Student: The target is a carboxypeptidase regulatory-like domain-containing protein from Collimonas: MNKRTLFALSVLMSANLAFAADATQSRLQPTTSGVATYVSGGIGQDESTAIQQAAKDYSLTLEFVIKAAPKDEFTSDVQVKVSDAKHNSVLDTVSKGPFLLAQLPAGRYHIDAIKNGQTKAHDVTIKPGSHQHIMFEWSE

The starting antibody Fv, numbered sequentially along each chain, is: VH: EVQLLESGGGLVQPGGSLRLSCAASGFTFSNNFMSWVRQAPGKGLEWVSAIGYDEGSTYYADSVKGRFTISRDNSKNTLYLQMNSLRAEDTAVYYCAKVTFGFDYWGQGTLVTVSS VL: DIQMTQSPSSLSASVGDRVTITCRASQSIDKYLNWYQQKPGKAPKLLIYAASTLDSGVPSRFSGSGSGTDFTLTISSLQPEDFATYYCQQRFFPYSMTFGQGTKVEIK

Predicted complex (target, then binder):
């Protein structure tokens, strides 16, 4: 091995550590649909840090929890439907983990979160530069 | 500017009752889960109770279950803690806190002293 | 259910020292670990969430690391205003969070 090969391996090891520390941006795959940009995740150690750290860049954080015996648990596979004040659909997806982040234009929205056939609803008003954290809970 | 202000603390005899209030402002109160946390004099933090957007979603520490009731009035932006059958070990400063990824805003606390 | 054990219980250090506080969970909590600072007579303040993410306005001398069961809070260069008690907290149970017993940092 020449010096450049050994340096490259050292850089790759440093990049792997930096990449793991920077996993927030490289592992998240946002989707843009019409006026909404969204991403969901939070399963596993790297993804849980990535999604929570990214939340400051979105207007809306949705968090999903099951009240189970003996303790509450994070949950996923939540169907999320968001409509605007004119009742137009602006987001319709299934969560990939206990969190969903959404960037929405300023306005009023209705959120339906559906888990195991049970709907929890919440109205939210998005203002420019605001961040809202909405938590949904179901009983099992 | 998020503000939380607890009130209703005081001196009470064992077996007595007390109701704490937490007035909230600077955020949409009805959008947030809320929590009570207590701290006995010279001791660490102990989580007490949490509540969702209404009274259908409540959580309690084992040490207070059956004696304390968390509630809220979203029209008044106020969180409550009804404390019954008080014991000396309930003596603490009681904080209310706003729940997100953690307790991101706390009140200043109100002191409850349970003493004969 | 999840016990959070901090070490040390207290420490004394000089301004400019690097301070390290550890927190161990009785089971894996992934990275659902928060750190709080509490000064005497004051309410706690959130410093770090998700094991390593600094809350807004927290000085960069604070850092968090770890995953699973073992977590560390580091103050890279202790300042006079850092005299406080530090608490870890699990959020693996999202609404039934438990705290460590605290670590008191005293400035010599």
């Amino acid at each position: 091995m020449n010096k450049r090969t050994l340096f490259a391996l050292s850089v790759l090891m440093s990049a792997n550590l930096a990449f793991a520390a920077d996993a927030t941006q490289s592992r998240l795959q946002p989707t843009t649909s019409g006026v909404a940009t969204y991403v969901s995740g939070g399963i596993g150690q790297d993804e849980s840090t990535a999604i929570q750290q990214a939340a400051k860049d979105y207007s809306l954080t949705l968090e999903f929890v099951i009240k189970a015996a003996p303790k509450d648990e994070f949950t996923s596979d939540v169907q999320v439907k968001v409509s605007d004040a004119k009742h137009n659909s602006v987001l319709d997806t299934v969560s990939k983990g206990p969190f969903l982040l959404a960037q929405l234009p300023a306005g009023r929205y209705h959120i339906d979160a559906i888990k195991n056939g049970q709907t929890k609803a919440h109205d939210v008003t998005i203002k420019p530069g605001s961040h809202q954290h909405i938590m949904f809970e179901w009983s099992e | 500017e998020v503000q939380l202000l607890e009130s209703g603390g005081g001196l009470v005899q064992p077996g007595g009752s007390l109701r704490l209030s937490c007035a909230a402002s600077g955020f949409t109160f009805s959008n947030n889960f809320m929590s009570w946390v207590r701290q006995a004099p010279g001791k660490g933090l102990e989580w007490v109770s949490a509540i969702g957007y209404d009274e259908g979603s409540t959580y309690y520490a084992d040490s207070v279950k059956g004696r304390f009731t968390i509630s809220r009035d979203n029209s008044k932006n106020t969180l409550y803690l009804q404390m019954n059958s008080l014991r000396a070990e309930d003596t603490a400063v009681y904080y209310c806190a706003k729940v997100t990824f953690g307790f991101d805003y706390w009140g200043q606390g109100t002191l409850v002293t349970v003493s004969s | 259910d999840i016990q959070m054990t901090q070490s040390p219980s207290s420490l004394s250090a000089s301004v400019g020292d690097r301070v390290t506080i550890t927190c161990r969970a009785s089971q894996s909590i992934d990275k659902y670990l928060n750190w709080y600072q509490q000064k005497p007579g004051k309410a706690p303040k959130l410093l770090i969430y998700a094991a390593s993410t600094l809350d807004s306005g927290v000085p960069s001398r604070f850092s968090g690391s770890g995953s699973g069961t073992d977590f560390t809070l580091t103050i890279s260069s202790l300042q006079p205003e850092d005299f406080a008690t530090y608490y870890c907290q699990q959020r693996f149970f999202p609404y039934s969070m438990t705290f460590g017993q605290g670590t008191k940092v005293e400035i010599k």

Tutor: All structures and binding outcomes here are computed, not measured.

Student: Would heavy-chain F101S with light-chain F92I hurt binding? Heavy-chain Phe101 rests against the target's Gln52, Ala55, Thr61, Phe99 and His133, while light-chain Phe92 grazes its Phe74.

Tutor: Yes, it's predicted to hurt. Light-chain Ile92 stays peripheral, and heavy-chain Ser101 only brushes the target's Gln52 and His133. Serine probably leaves the ring's pocket underfilled, though either mutation could contribute.

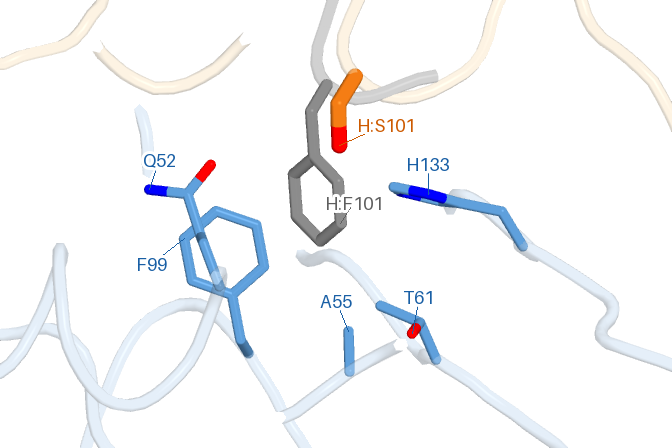
Heavy-chain F101S near target Phe99 and His133, with the old side chain gray, the new one orange and target residues blue. In every panel, a dashed line is a polar contact in that particular model; the description keeps to bonds found in a majority of the models.

Student: How does light-chain Y95T alter recognition? The tyrosine contacts the target's Val65, Asp72 and Met135, and its backbone hydrogen-bonds to Asp72.

Tutor: Predicted recognition improves, making this the running best. Threonine keeps the backbone bond and adds another hydrogen bond to Asp72. A short hydroxyl side chain seems to suit that acidic neighbour.

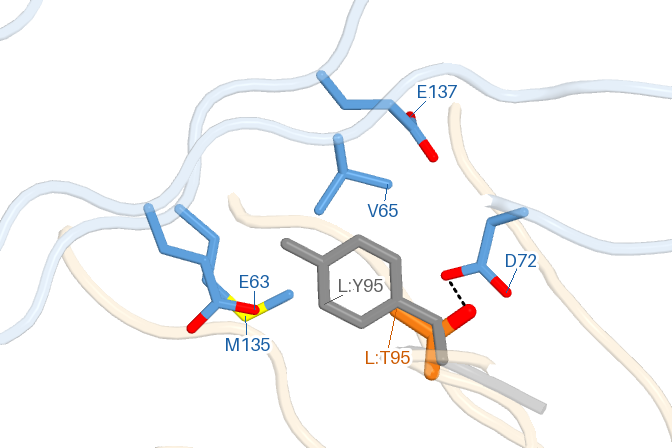
Light-chain Y95T with target Val65, Asp72 and Met135.

Student: With heavy-chain G102Y and light-chain T53S, would the complex be more or less stable? The glycine makes no lasting contact, and the threonine leans on the target's Gln53.

Tutor: More stable in the prediction, so both join the running best. Light-chain Ser53 hydrogen-bonds to the target's Gln53. Heavy-chain Tyr102 has no consistent contact but might steady its loop, so the credit can't be assigned.

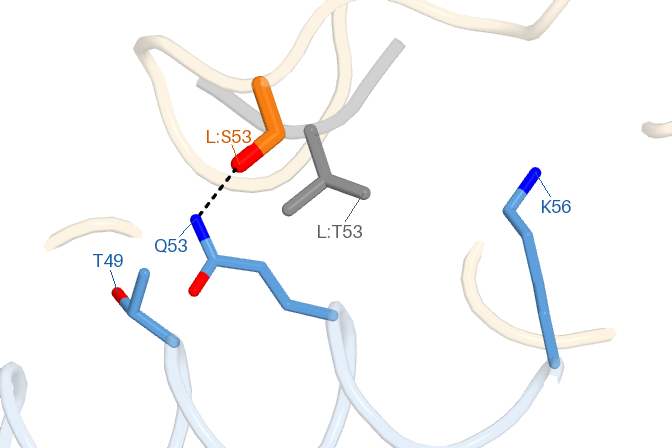
Light-chain T53S with target Thr49, Gln53 and Lys56.

Student: Is heavy-chain S30D with light-chain S96I worth synthesizing for tighter binding? Heavy-chain Ser30 skims the target's His122, and light-chain Ser96 hydrogen-bonds to its Lys71.

Tutor: No, it's expected to bind worse. The aspartate still only skims His122. Isoleucine touches Lys71 but has no hydroxyl to bond with it, which may explain the decline.

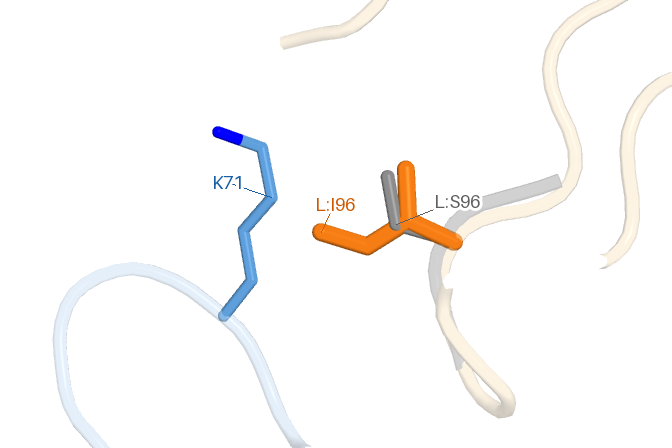
Light-chain S96I with target Lys71.

Student: Is binding preserved, improved or reduced following heavy-chain Y53F and light-chain F93Q? The tyrosine lies against the target's His122 and Ile134, the phenylalanine against its Lys71.

Tutor: Preserved, by prediction, so the running best stands. Heavy-chain Phe53 keeps the same partners, suggesting the hydroxyl is dispensable. Light-chain Gln93 makes only glancing contact with the target's Lys71 and Asp72.

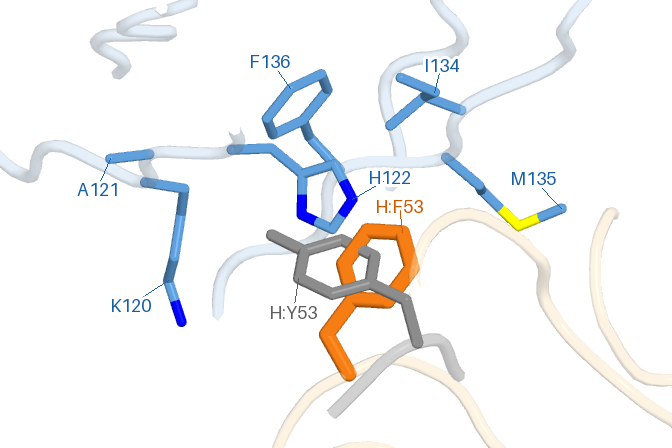
Heavy-chain Y53F with target His122, Ile134 and Phe136.

Student: Do heavy-chain T100P and light-chain P94Q disrupt association? The threonine meets the target's His133, and the proline nestles among its Val65, Asp72, Glu73 and Phe74.

Tutor: Yes, predicted association is severely disrupted. No reliable bound arrangement emerges, so new contacts can't be read. Adding or removing a proline could reshape either loop.

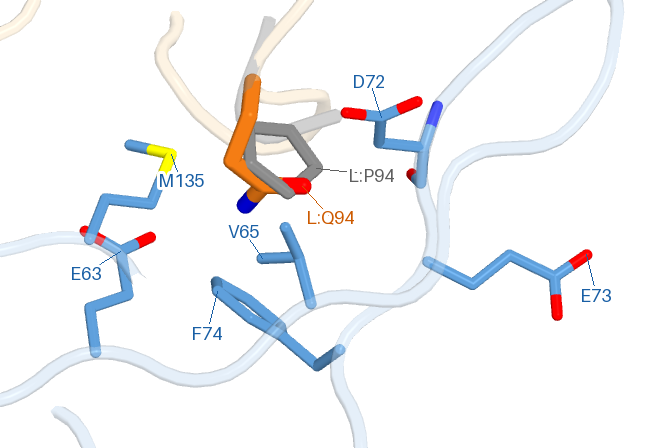
Light-chain P94Q with target Val65, Asp72, Glu73 and Phe74.

Student: Would heavy-chain Y53V with light-chain T95L hurt? The tyrosine covers the target's His122 and Ile134, and the threonine hydrogen-bonds to its Asp72.

Tutor: Yes, it's predicted to hurt badly, leaving the binder's placement uncertain. Valine lacks the broad ring and leucine lacks the hydroxyl, and either loss might matter.

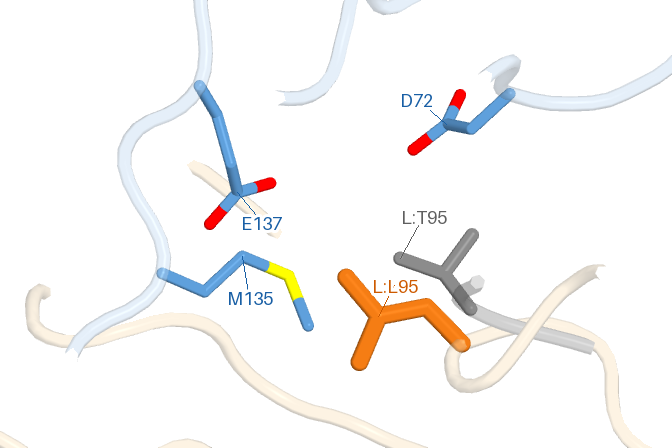
Light-chain T95L laid onto the earlier design's pose, with target Asp72, Met135 and Glu137.

Student: How does heavy-chain N31D/F101L alter recognition? The asparagine hydrogen-bonds to the target's His122 and Gln132, and the phenylalanine fills the pocket by its Phe99.

Tutor: Modelled recognition worsens. Aspartate keeps the His122 bond but loses Gln132, perhaps because it cannot donate a hydrogen bond as the amide can. Leucine retains Gln52, Phe99 and His133 but misses Ala55 and Thr61.

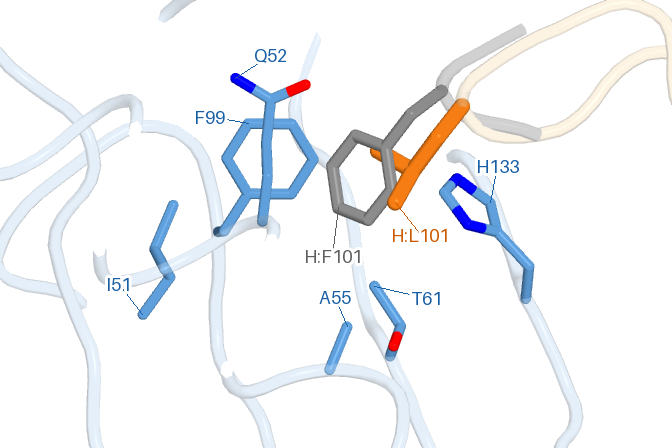
Heavy-chain F101L with target Gln52, Ala55, Thr61, Phe99 and His133.

Student: Would heavy-chain F101E with light-chain S96R make the complex more or less stable? They replace that same pocket ring and the serine bonded to the target's Lys71.

Tutor: Far less stable, the prediction says, with no trustworthy binding geometry. Glutamate would bury a charge in a partly hydrophobic pocket near the target's Glu63, and arginine could repel Lys71. Both explanations are plausible.

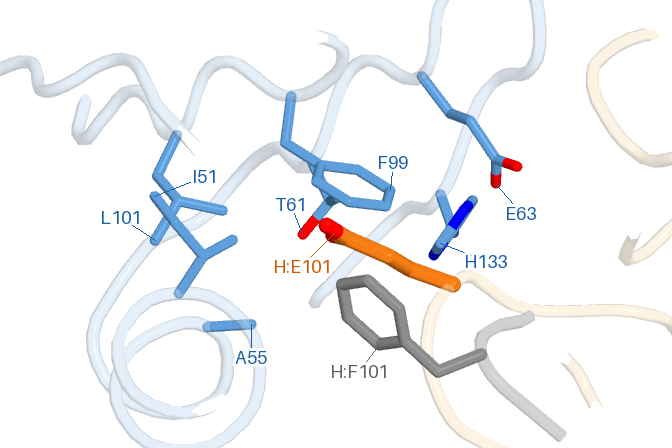
Heavy-chain F101E laid onto the earlier design's pose, with target Thr61, Glu63, Phe99 and His133.

Student: Is heavy-chain S57P/Y59F worth making? The serine grazes the target's Lys67 and Glu137, while the tyrosine touches Lys67 and hydrogen-bonds to its Asp72 and Glu137.

Tutor: No, predicted binding is weaker. Proline settles against Glu137, and phenylalanine touches Asp72 and Glu137 without bonding to them. The missing hydroxyl may be responsible, though proline could also strain the loop.

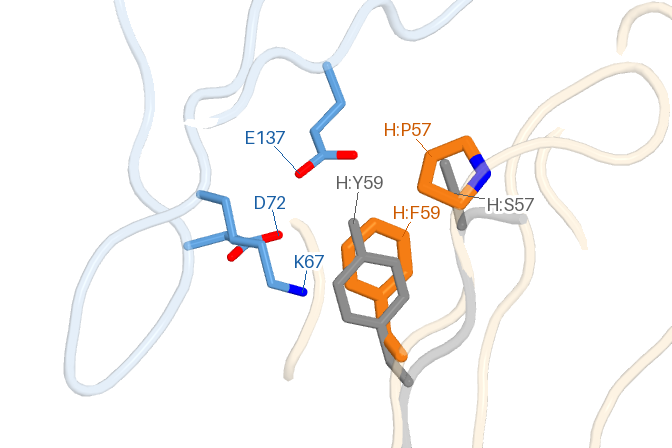
Heavy-chain S57P/Y59F with target Lys67, Asp72 and Glu137.

Student: Is binding preserved, improved or reduced after light-chain D30T? The aspartate rests on the target's Gln45.

Tutor: Preserved in the prediction, and the mutation isn't kept. Threonine hardly reaches Gln45, so that contact apparently contributes little.

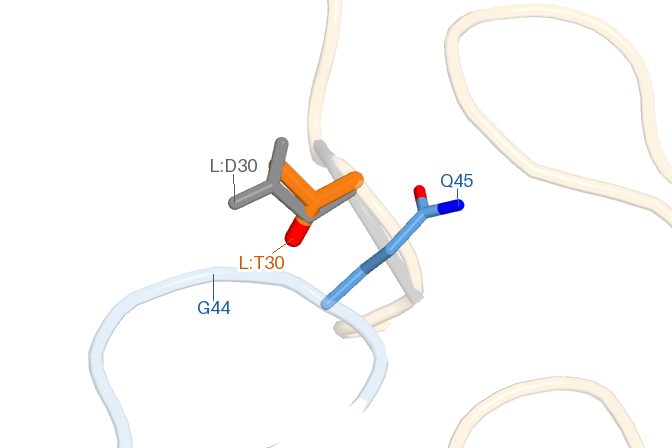
Light-chain D30T with target Gly44 and Gln45.

Student: Does light-chain A50P/S56N disrupt association? The alanine sits against the target's Thr49 and Gln52, while the serine has no regular partner.

Tutor: Yes, modelled association is strongly disrupted. Proline keeps alanine's partners and asparagine reaches the target's Lys56, so those contacts don't explain it. Light-chain Tyr32 loses its packing on the target's Ser48 and Phe99, hinting that proline distorts the neighbouring loops.

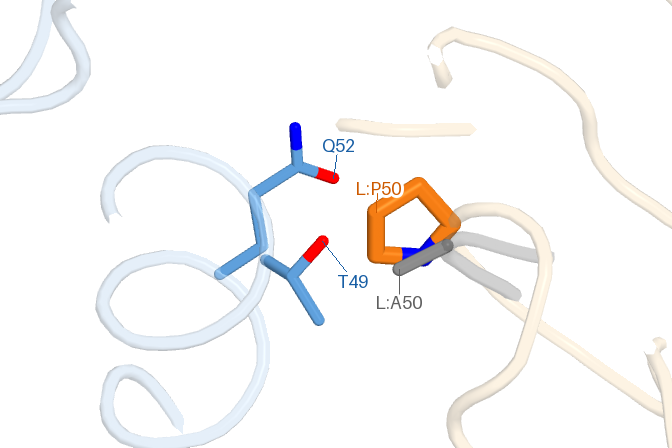
Light-chain A50P with target Thr49 and Gln52.

Student: Would heavy-chain F33M/F101L hurt? Heavy-chain Phe33 contacts the target's Met135, and heavy-chain Phe101 occupies the pocket by its Phe99.

Tutor: No, no real effect is predicted, and the running best stays. Methionine keeps the Met135 contact, while leucine again covers less of the pocket. Leucine can evidently serve here, so the earlier decline may owe more to heavy-chain N31D, unless methionine is compensating.

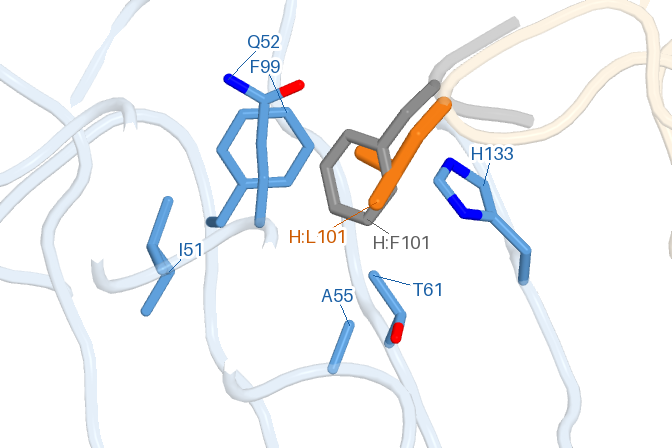
Heavy-chain F101L with target Gln52, Phe99 and His133.

Student: How does heavy-chain F33M/G52N alter recognition? The phenylalanine touches the target's Met135, and the glycine scarcely meets its Glu137.

Tutor: Computed recognition improves, giving a new running best. Heavy-chain Met33 and Asn52 both pack against the target's Met135, and the asparagine hydrogen-bonds to its backbone. An amide suits an exposed strand edge, though neither mutation appears alone.

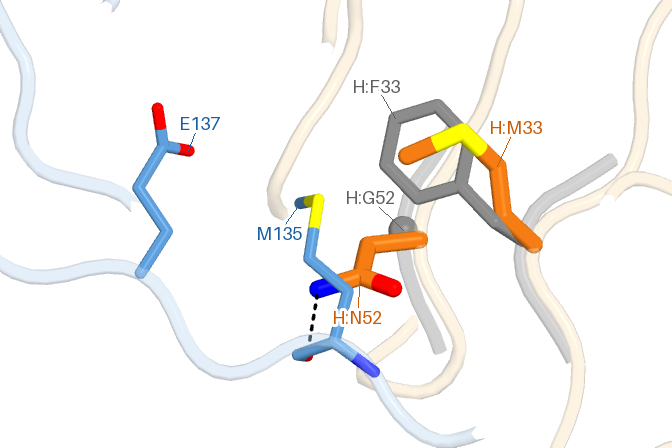
Heavy-chain F33M/G52N with target Met135 and Glu137.

Student: Would light-chain S53L make the complex more or less stable? The serine hydrogen-bonds to the target's Gln53.

Tutor: About equally stable, by prediction, so serine stays. Leucine trades the bond for packing against the target's Thr49 and Gln53, apparently an even exchange.

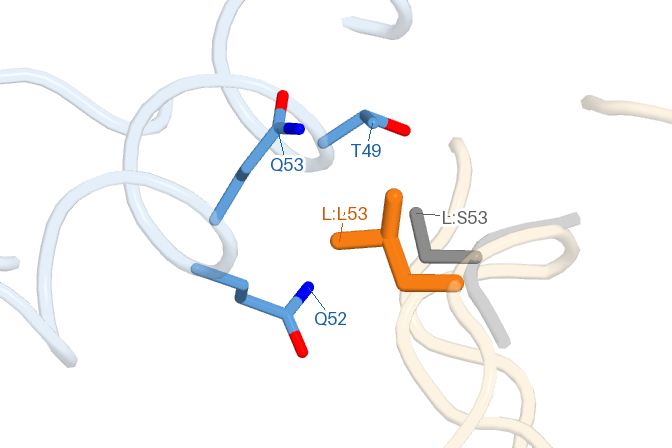
Light-chain S53L with target Thr49, Gln52 and Gln53.

Student: Which design is best overall?

Tutor: The one carrying heavy-chain F33M/G52N/G102Y and light-chain T53S/Y95T, predicted to bind far better than the start: VH: EVQLLESGGGLVQPGGSLRLSCAASGFTFSNNMMSWVRQAPGKGLEWVSAINYDEGSTYYADSVKGRFTISRDNSKNTLYLQMNSLRAEDTAVYYCAKVTFYFDYWGQGTLVTVSS VL: DIQMTQSPSSLSASVGDRVTITCRASQSIDKYLNWYQQKPGKAPKLLIYAASSLDSGVPSRFSGSGSGTDFTLTISSLQPEDFATYYCQQRFFPTSMTFGQGTKVEIK

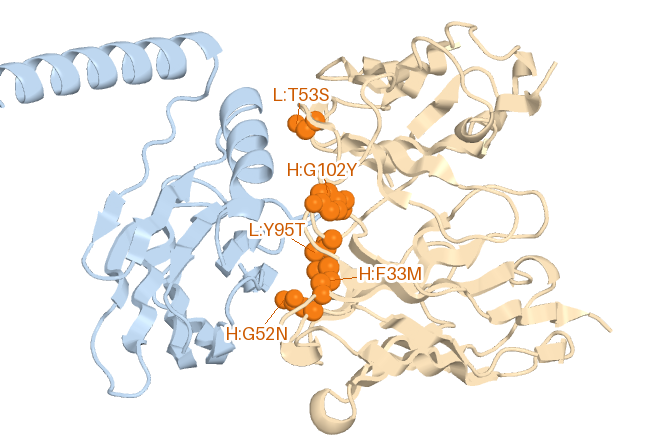
The final complex, with the target pale blue, the binder pale orange and changed side chains as orange spheres.

Student: What does this target want from a binder?

Tutor: The predictions favor a large hydrophobic side chain at heavy-chain 101, in the pocket by the target's Phe99 and His133. Along the target's Gln132 to Glu137 strand, they favor heavy-chain amides at 31 and 52, methionine at 33, an aromatic ring at 53 and tyrosine at 59.

On the light chain, they favor Pro94 against the target's Val65 and Phe74, and small hydroxyl side chains at 95 and 96, beside its Asp72 and Lys71. Light-chain Tyr32 on the target's Phe99 and light-chain Arg91 paired with its Glu63 also anchor the model, though neither is varied. Light-chain 30 and 53 look tolerant.

The predictions argue against serine or glutamate at heavy-chain 101, leucine at light-chain 95, isoleucine or arginine at light-chain 96, and new prolines in the contact loops. Those warnings all come from paired mutations, so individual blame remains uncertain.